# Fitting a helical minibinder to Providencia ImpC

This site on the Providencia protein ImpC poses a mixed chemical problem. Aromatic and aliphatic side chains from its strands and a helix lie between a run of carboxylates and a polar, lysine-bearing loop. A partner has to cover nonpolar surface while compensating any polar groups that it strips of water.

The target sequence: MPRIEILFDKESKQKPSDKTRNALQEQIIKKIGDRFGPLSLRVAMSSSQSVTISGTKTDDEKEEIGQLLEEIWQDDSWVPA

The starting binder, of 93 residues: NPPPGTPAGRAAHRRRHRRRLLKLARRVFKILRKRDPRVARRLARIFRRYLRSVGQGEDAKYIRLLQSVLLTADLPVFEQFFLMMFIAIIRDQ

The predicted pose of the binder on its target:
């Protein structure tokens, strides 16, 4: 089961709002979950900053998920005003 | 595909890594230049230096540099996500 974890630094001056983090989760489930089935997904504030993709069957699957995350980011139609 | 522990497998992995970084940079900086040209120019300069250094054993140096930018610069959230993705790709090499 693929796992995606996105951590934003809680000490950063500019932080994603709760609404933005929820919208990002919804977009990931929509774009990636429908293709790969059940995901373990965490988008949270933490003392560190990271993007982690794990639990994939192959390196190609990991790369494909990474590319979909990049595409989600490039399409800002999902971002709350 | 060549086995991952061999010289040919490592070379193939590095070429794929470089192509992925180039694809990411091109797509991302088109958008970033419109939203925040000053941040985009700073990050593009760092990225260009990193691409010249691929295969020279300097990945840890550039990861620390990019992490320092995340910690010290007042980046909008989507630029932070960009930089986080960049670091993740460098680490996954």
């Amino acid at each position: 089961m693929p796992r995606i974890e996105i951590l934003f630094d809680k000490e950063s001056k500019q932080k994603p709002s709760d609404k933005t983090r929820n919208a990002l989760q919804e977009q990931i489930i929509k774009k990636i979950g429908d293709r790969f089935g059940p995901l373990s997904l965490r988008v949270a504030m933490s003392s560190s900053q990271s993007v982690t993709i794990s639990g994939t069957k192959t390196d190609d699957e990991k790369e494909e998920i990474g590319q979909l995350l990049e595409e989600i980011w490039q399409d800002d139609s999902w971002v709350p005003a | 595909n060549p086995p991952p522990g061999t010289p040919a497998g490592r070379a193939a992995h590095r070429r794929r890594h470089r192509r992925r970084l180039l694809k990411l940079a091109r797509r991302v900086f088109k958008i970033l230049r419109k939203r925040d040209p000053r941040v985009a120019r700073r990050l593009a300069r760092i990225f260009r230096r990193y691409l010249r250094s691929v295969g020279q054993g300097e990945d840890a140096k550039y990861i620390r540099l990019l992490q320092s930018v995340l910690l010290t610069a007042d980046l909008p959230v989507f630029e932070q996500f960009f930089l986080m993705m960049f670091i993740a790709i460098i680490r996954d090499q």

The binder lays helix 4 across the nonpolar surface and helix 1 along the target's acidic helix. All structures and binding effects here are computed rather than measured, and they may be mistaken.

## 1. Ile31Val and Val77Asn

Binder Ile31, in helix 1, rests against target Gln74, and binder Val77, in helix 4, against target Lys15 and Pro16. Binding under Ile31Val and Val77Asn is predicted to be severely impaired, so the start remains the running best.

The mutant cannot be placed reliably on the target. A polar amide at 77 may be costly to bury, but the two mutations are not separated.

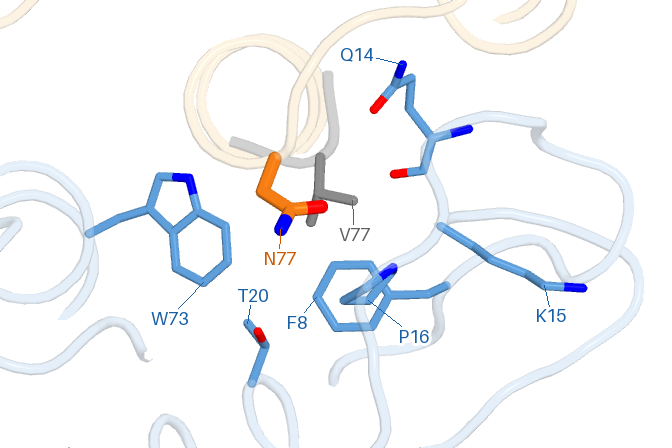
Val77Asn, with the old side chain gray, the new one orange, and target residues including Lys15, Pro16 and Trp73 blue. The close-ups each come from a single predicted structure, whose polar contacts are dashed; the text counts only contacts that most of the models share.

## 2. Leu75Asn

Leu75, in the binder loop before helix 4, only grazes target Gln14. In the Leu75Asn mutant, predicted recognition of the target is far poorer than in the running best, and leucine stays.

No dependable binding mode emerges. So light a contact hardly explains this; perhaps the leucine holds the loop in shape.

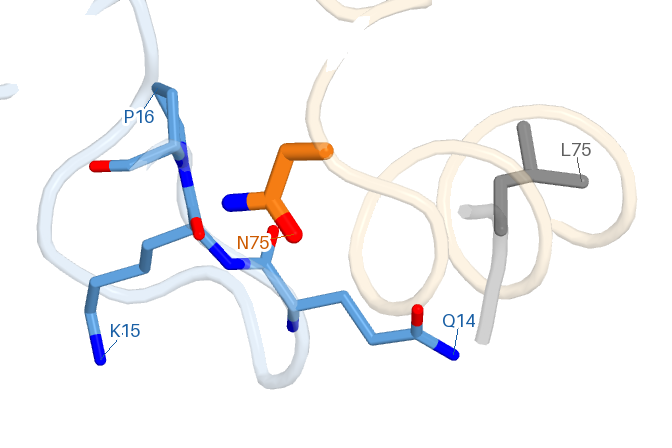
Leu75Asn, overlaid on the earlier design's pose, beside target Gln14, Lys15 and Pro16.

## 3. Arg16Val

Binder Arg16, in helix 1, has no persistent partner on the target. For Arg16Val, modelled binding is on par with that of the running best, and the mutation is not kept.

Valine brushes target Glu63, and binder Arg35 loses its salt bridge to target Asp76, apparently at little cost.

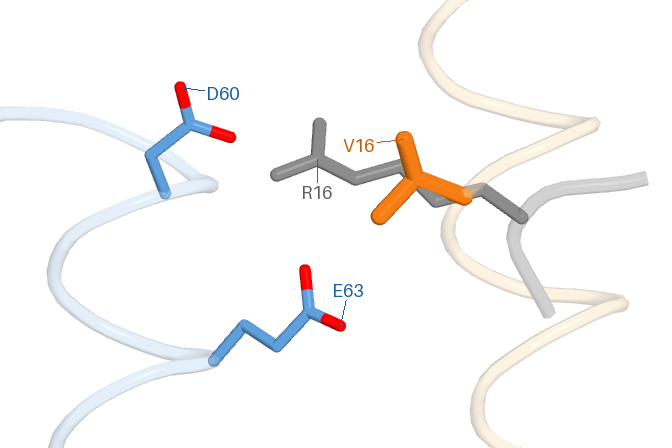
Arg16Val near target Asp60 and Glu63.

## 4. Phe78Lys

Binder Phe78, in helix 4, lies against target Trp73 and Val79, with a backbone hydrogen bond to Trp73. Phe78Lys greatly improves predicted affinity and becomes the running best.

The lysine still leans on Trp73 and now forms a salt bridge with target Asp76, which binder Arg35 releases. Lysine probably suits this boundary because its methylenes cover the indole while its charged tip reaches the carboxylate.

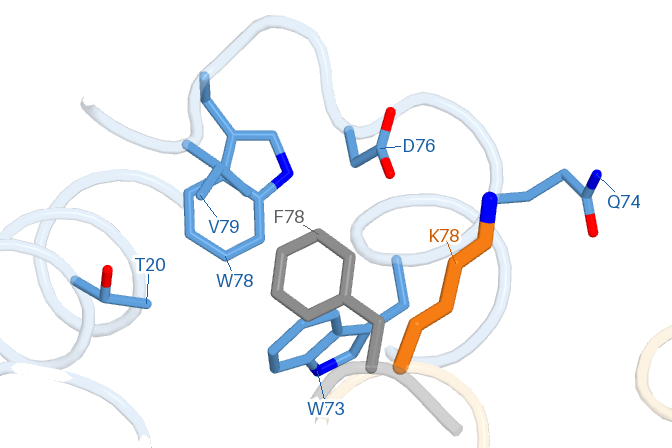
Phe78Lys among target Trp73, Gln74, Asp76 and Val79.

## 5. Phe81Ile and Phe82Tyr

In binder helix 4, Phe81 nestles among target Ile6, Val51, Leu69 and Trp73, while its neighbour Phe82 meets target Glu70 and Trp73. Under Phe81Ile and Phe82Tyr, computed affinity goes down sharply, and neither is carried forward.

The isoleucine reaches only target Phe8 and Trp73; the tyrosine keeps Trp73 and hydrogen-bonds to its backbone. An underfilled pocket at 81 is plausible, although this pair alone cannot assign blame.

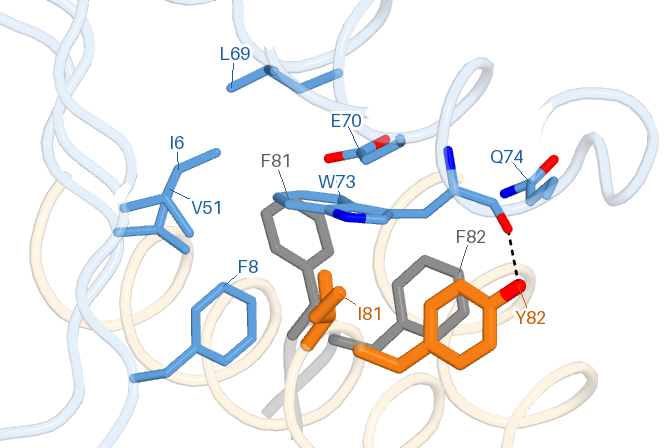
Phe81Ile and Phe82Tyr with target Ile6, Phe8, Val51, Leu69 and Trp73.

## 6. Asp92Ile

Binder Asp92, at the end of helix 4, sits against target Lys62 in a salt bridge. Binding under Asp92Ile is expected to be impaired, so aspartate stays.

Isoleucine still touches Lys62 but cannot pair with its charge, the likely cause. A bridge from binder Arg16 to target Asp60 also disappears.

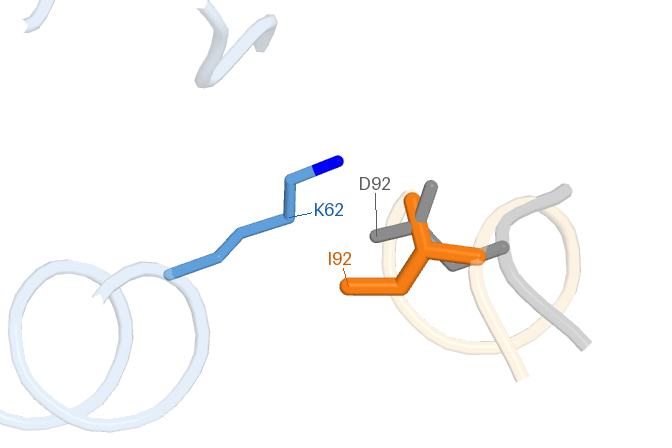
Asp92Ile beside target Lys62.

## 7. Phe81Asp

Phe81Asp replaces the binder ring held by target Ile6, Val51, Leu69 and Trp73. In this mutant, modelled recognition is far poorer than in the running best, which stands.

No convincing complex forms. Presumably a short carboxylate neither fills this nonpolar pocket nor recovers the cost of shedding its water.

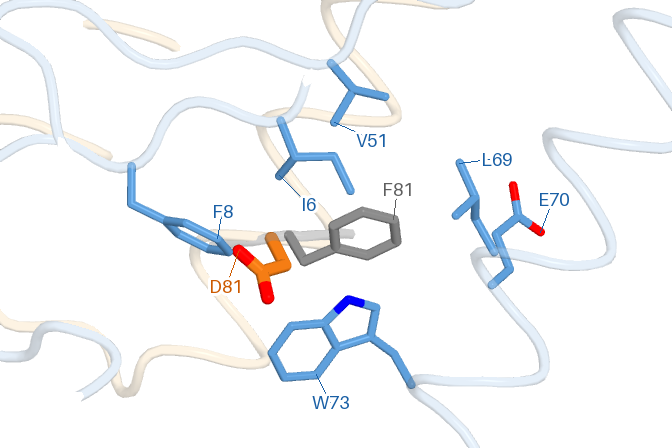
Phe81Asp, overlaid on the earlier design's pose, among target Ile6, Val51, Leu69 and Trp73.

## 8. Arg27Ser

Binder Arg27, in helix 1, forms a salt bridge with target Glu70 and a hydrogen bond with Gln74. For Arg27Ser, predicted binding is about level with that of the running best, and arginine is retained.

Serine keeps the hydrogen bond, and binder Lys78 gains one to the backbone of target Trp73. The salt bridge seems dispensable, or its loss is compensated.

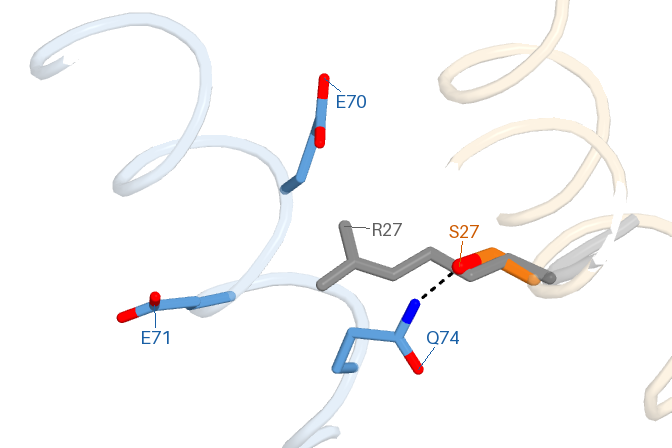
Arg27Ser facing target Glu70, Glu71 and Gln74.

## 9. Phe29Leu and Leu71Lys

Binder Phe29, in helix 1, makes no lasting target contact, and Leu71, in helix 3, skims target Asp9 and Gln49. Phe29Leu with Leu71Lys improves predicted affinity, and the pair joins the running best.

Leu29 stays off the interface, while Lys71 forms a salt bridge with target Asp9, and binder Arg27 gains one with target Glu71. Better charge pairing is a reasonable explanation, but neither mutation is tested alone.

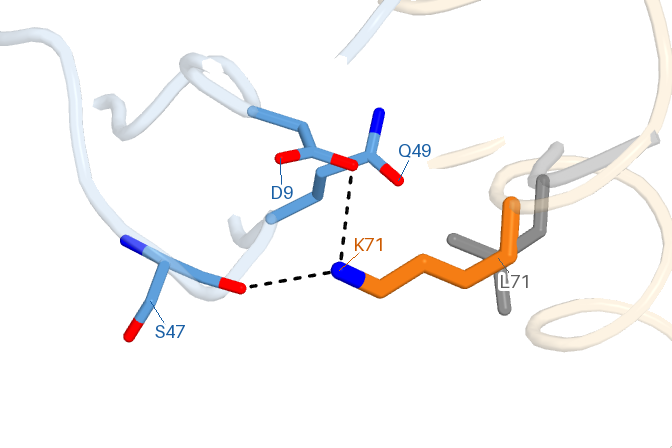
Leu71Lys near target Asp9, Ser47 and Gln49.

## 10. His13Arg and Pro76Gly

Binder His13, in helix 1, has no regular target partner, and Pro76, in the binder loop, just reaches target Gln14. Under His13Arg and Pro76Gly, computed affinity goes up, and both are carried forward.

The arginine grazes target Asp59 and Glu63, the glycine remains marginal, and binder His17 gains a hydrogen bond to Glu63. Added positive charge or a looser loop could be responsible; their shares are unresolved.

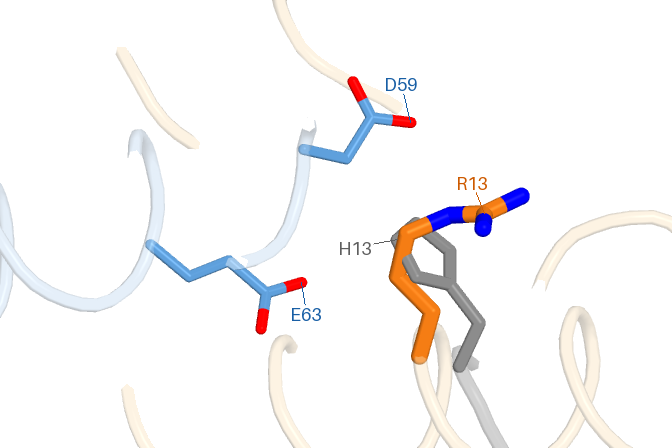
His13Arg near target Asp59 and Glu63.

## 11. Asp74Asn

Asp74, in the binder loop, lies against target Lys13 and hydrogen-bonds to Gln14. Binding under Asp74Asn is predicted to be preserved, and the running best is unchanged.

Asparagine makes the same contacts, suggesting that the negative charge is not needed here.

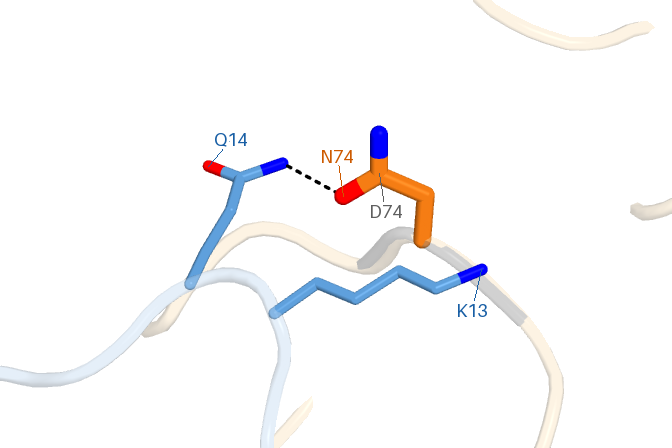
Asp74Asn beside target Lys13 and Gln14.

## 12. Arg27Gln and Arg35His

In binder helix 1, Arg27 now pairs with target Glu71 and hydrogen-bonds to Gln74, while binder Arg35 scarcely reaches target Gln14. With Arg27Gln and Arg35His, modelled recognition roughly equals that of the running best, and neither is kept.

The glutamine rests on Gln74, the histidine has no stable contact, and binder Lys23 picks up a hydrogen bond to Gln74. Polar contacts along this edge appear interchangeable.

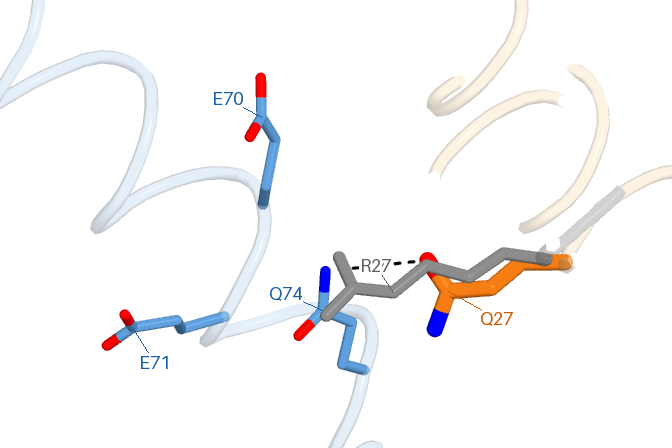
Arg27Gln facing target Glu70, Glu71 and Gln74.

## 13. Phe82Tyr

Binder Phe82 lies against target Trp73. For Phe82Tyr alone, computed binding is on par with that of the running best, which keeps phenylalanine.

Tyrosine maintains the ring contact. This points to Phe81Ile as the main liability in mutant 5, though the background has since changed.

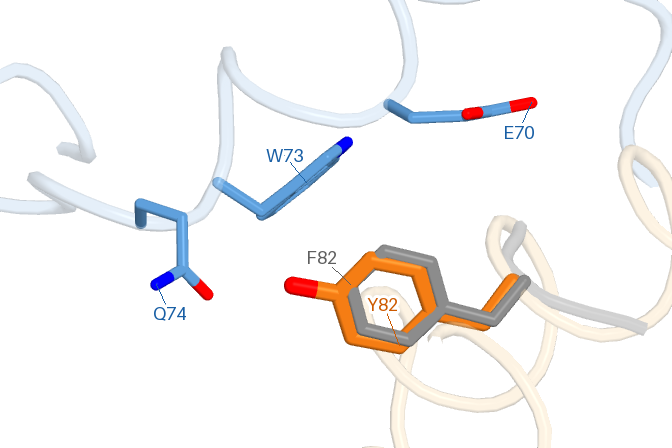
Phe82Tyr with target Glu70, Trp73 and Gln74.

## 14. Leu22Lys and Val77Leu

Binder Leu22, in helix 1, is off the interface, whereas Val77 now touches target Phe8, Lys15, Pro16 and Trp73. Leu22Lys with Val77Leu retains about the same predicted affinity and is not adopted.

The lysine finds no steady partner, and the leucine keeps all those contacts except Phe8. A somewhat larger aliphatic side chain apparently fits.

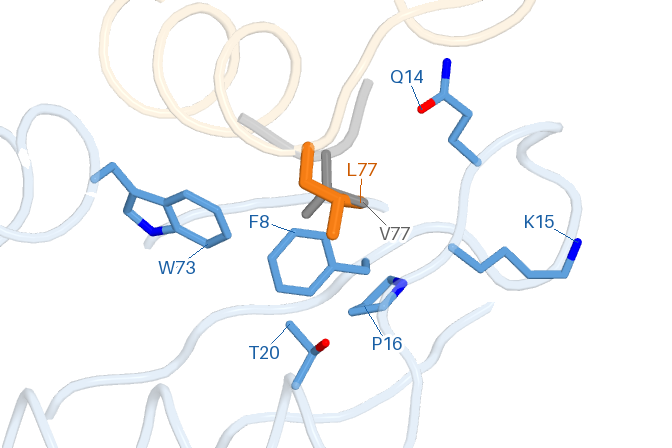
Val77Leu among target Phe8, Lys15, Pro16 and Trp73.

## 15. Phe82Ser and Ala88Trp

Binder Phe82 covers target Trp73, and Ala88, further along binder helix 4, lightly touches target Val51. Under Phe82Ser and Ala88Trp, expected affinity goes down, and the pair is dropped.

Serine loses hold of the target, while the new tryptophan spreads over target Val51, Ile53, Lys62 and Gly66. Helix 1 also loses polar contacts. The missing ring, the added bulk or both may be responsible: a broader contact at one position does not guarantee a better design.

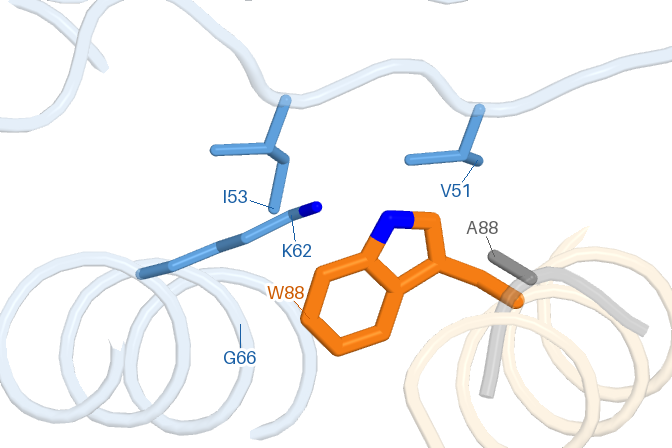
Ala88Trp with target Val51, Ile53, Lys62 and Gly66.

## 16. Lys61Glu and Val77Leu

Binder Lys61, in helix 3, has no consistent target contact, and Val77 sits among target Phe8, Lys15, Pro16 and Trp73. Binding under Lys61Glu and Val77Leu is predicted to be preserved, and the running best stands.

The glutamate does not engage the target, and leucine again gives up only Phe8. Similar results with different companion mutations suggest that leucine is simply tolerated.

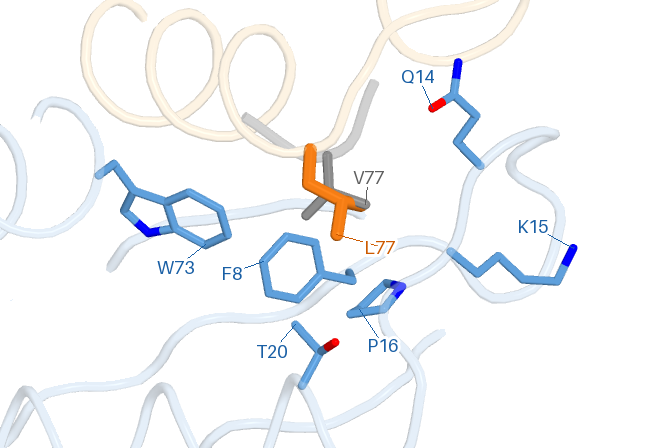
Val77Leu beside target Phe8, Gln14, Lys15, Pro16 and Trp73.

## What ImpC wants from a binder

The best design overall is mutant 10, which carries His13Arg, Phe29Leu, Leu71Lys, Pro76Gly and Phe78Lys and is predicted to bind far better than the start, through a confidently modelled interface.

Its sequence: NPPPGTPAGRAARRRRHRRRLLKLARRVLKILRKRDPRVARRLARIFRRYLRSVGQGEDAKYIRLLQSVLKTADLGVKEQFFLMMFIAIIRDQ

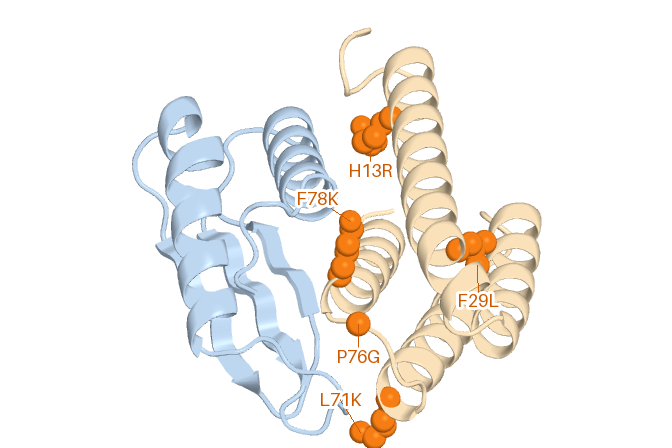
The final complex, with the target pale blue, the binder pale orange and side chains that differ from the start as orange spheres.

The predictions favor a nonpolar centre on binder helix 4: phenylalanine at 81 in the pocket beside target Trp73, phenylalanine or tyrosine at 82, and valine or leucine at 77. Binder Met84 and Met85 extend this face over target Val51, though neither is varied.

Around that centre they favor complementary charges, most clearly binder Lys78 against target Asp76 and binder Asp92 against target Lys62. Binder Lys71 and Arg13 fit the pattern, but each arrives with a second mutation. Binder positions 27 and 74 accept neutral polar side chains.

They disfavor a carboxylate at binder position 81, and probably a smaller hydrophobic residue there too, along with isoleucine at 92 and asparagine in place of Leu75, however peripheral that leucine looks. Asparagine at 77, serine at 82 and tryptophan at 88 are suspect, but only on the evidence of paired mutations.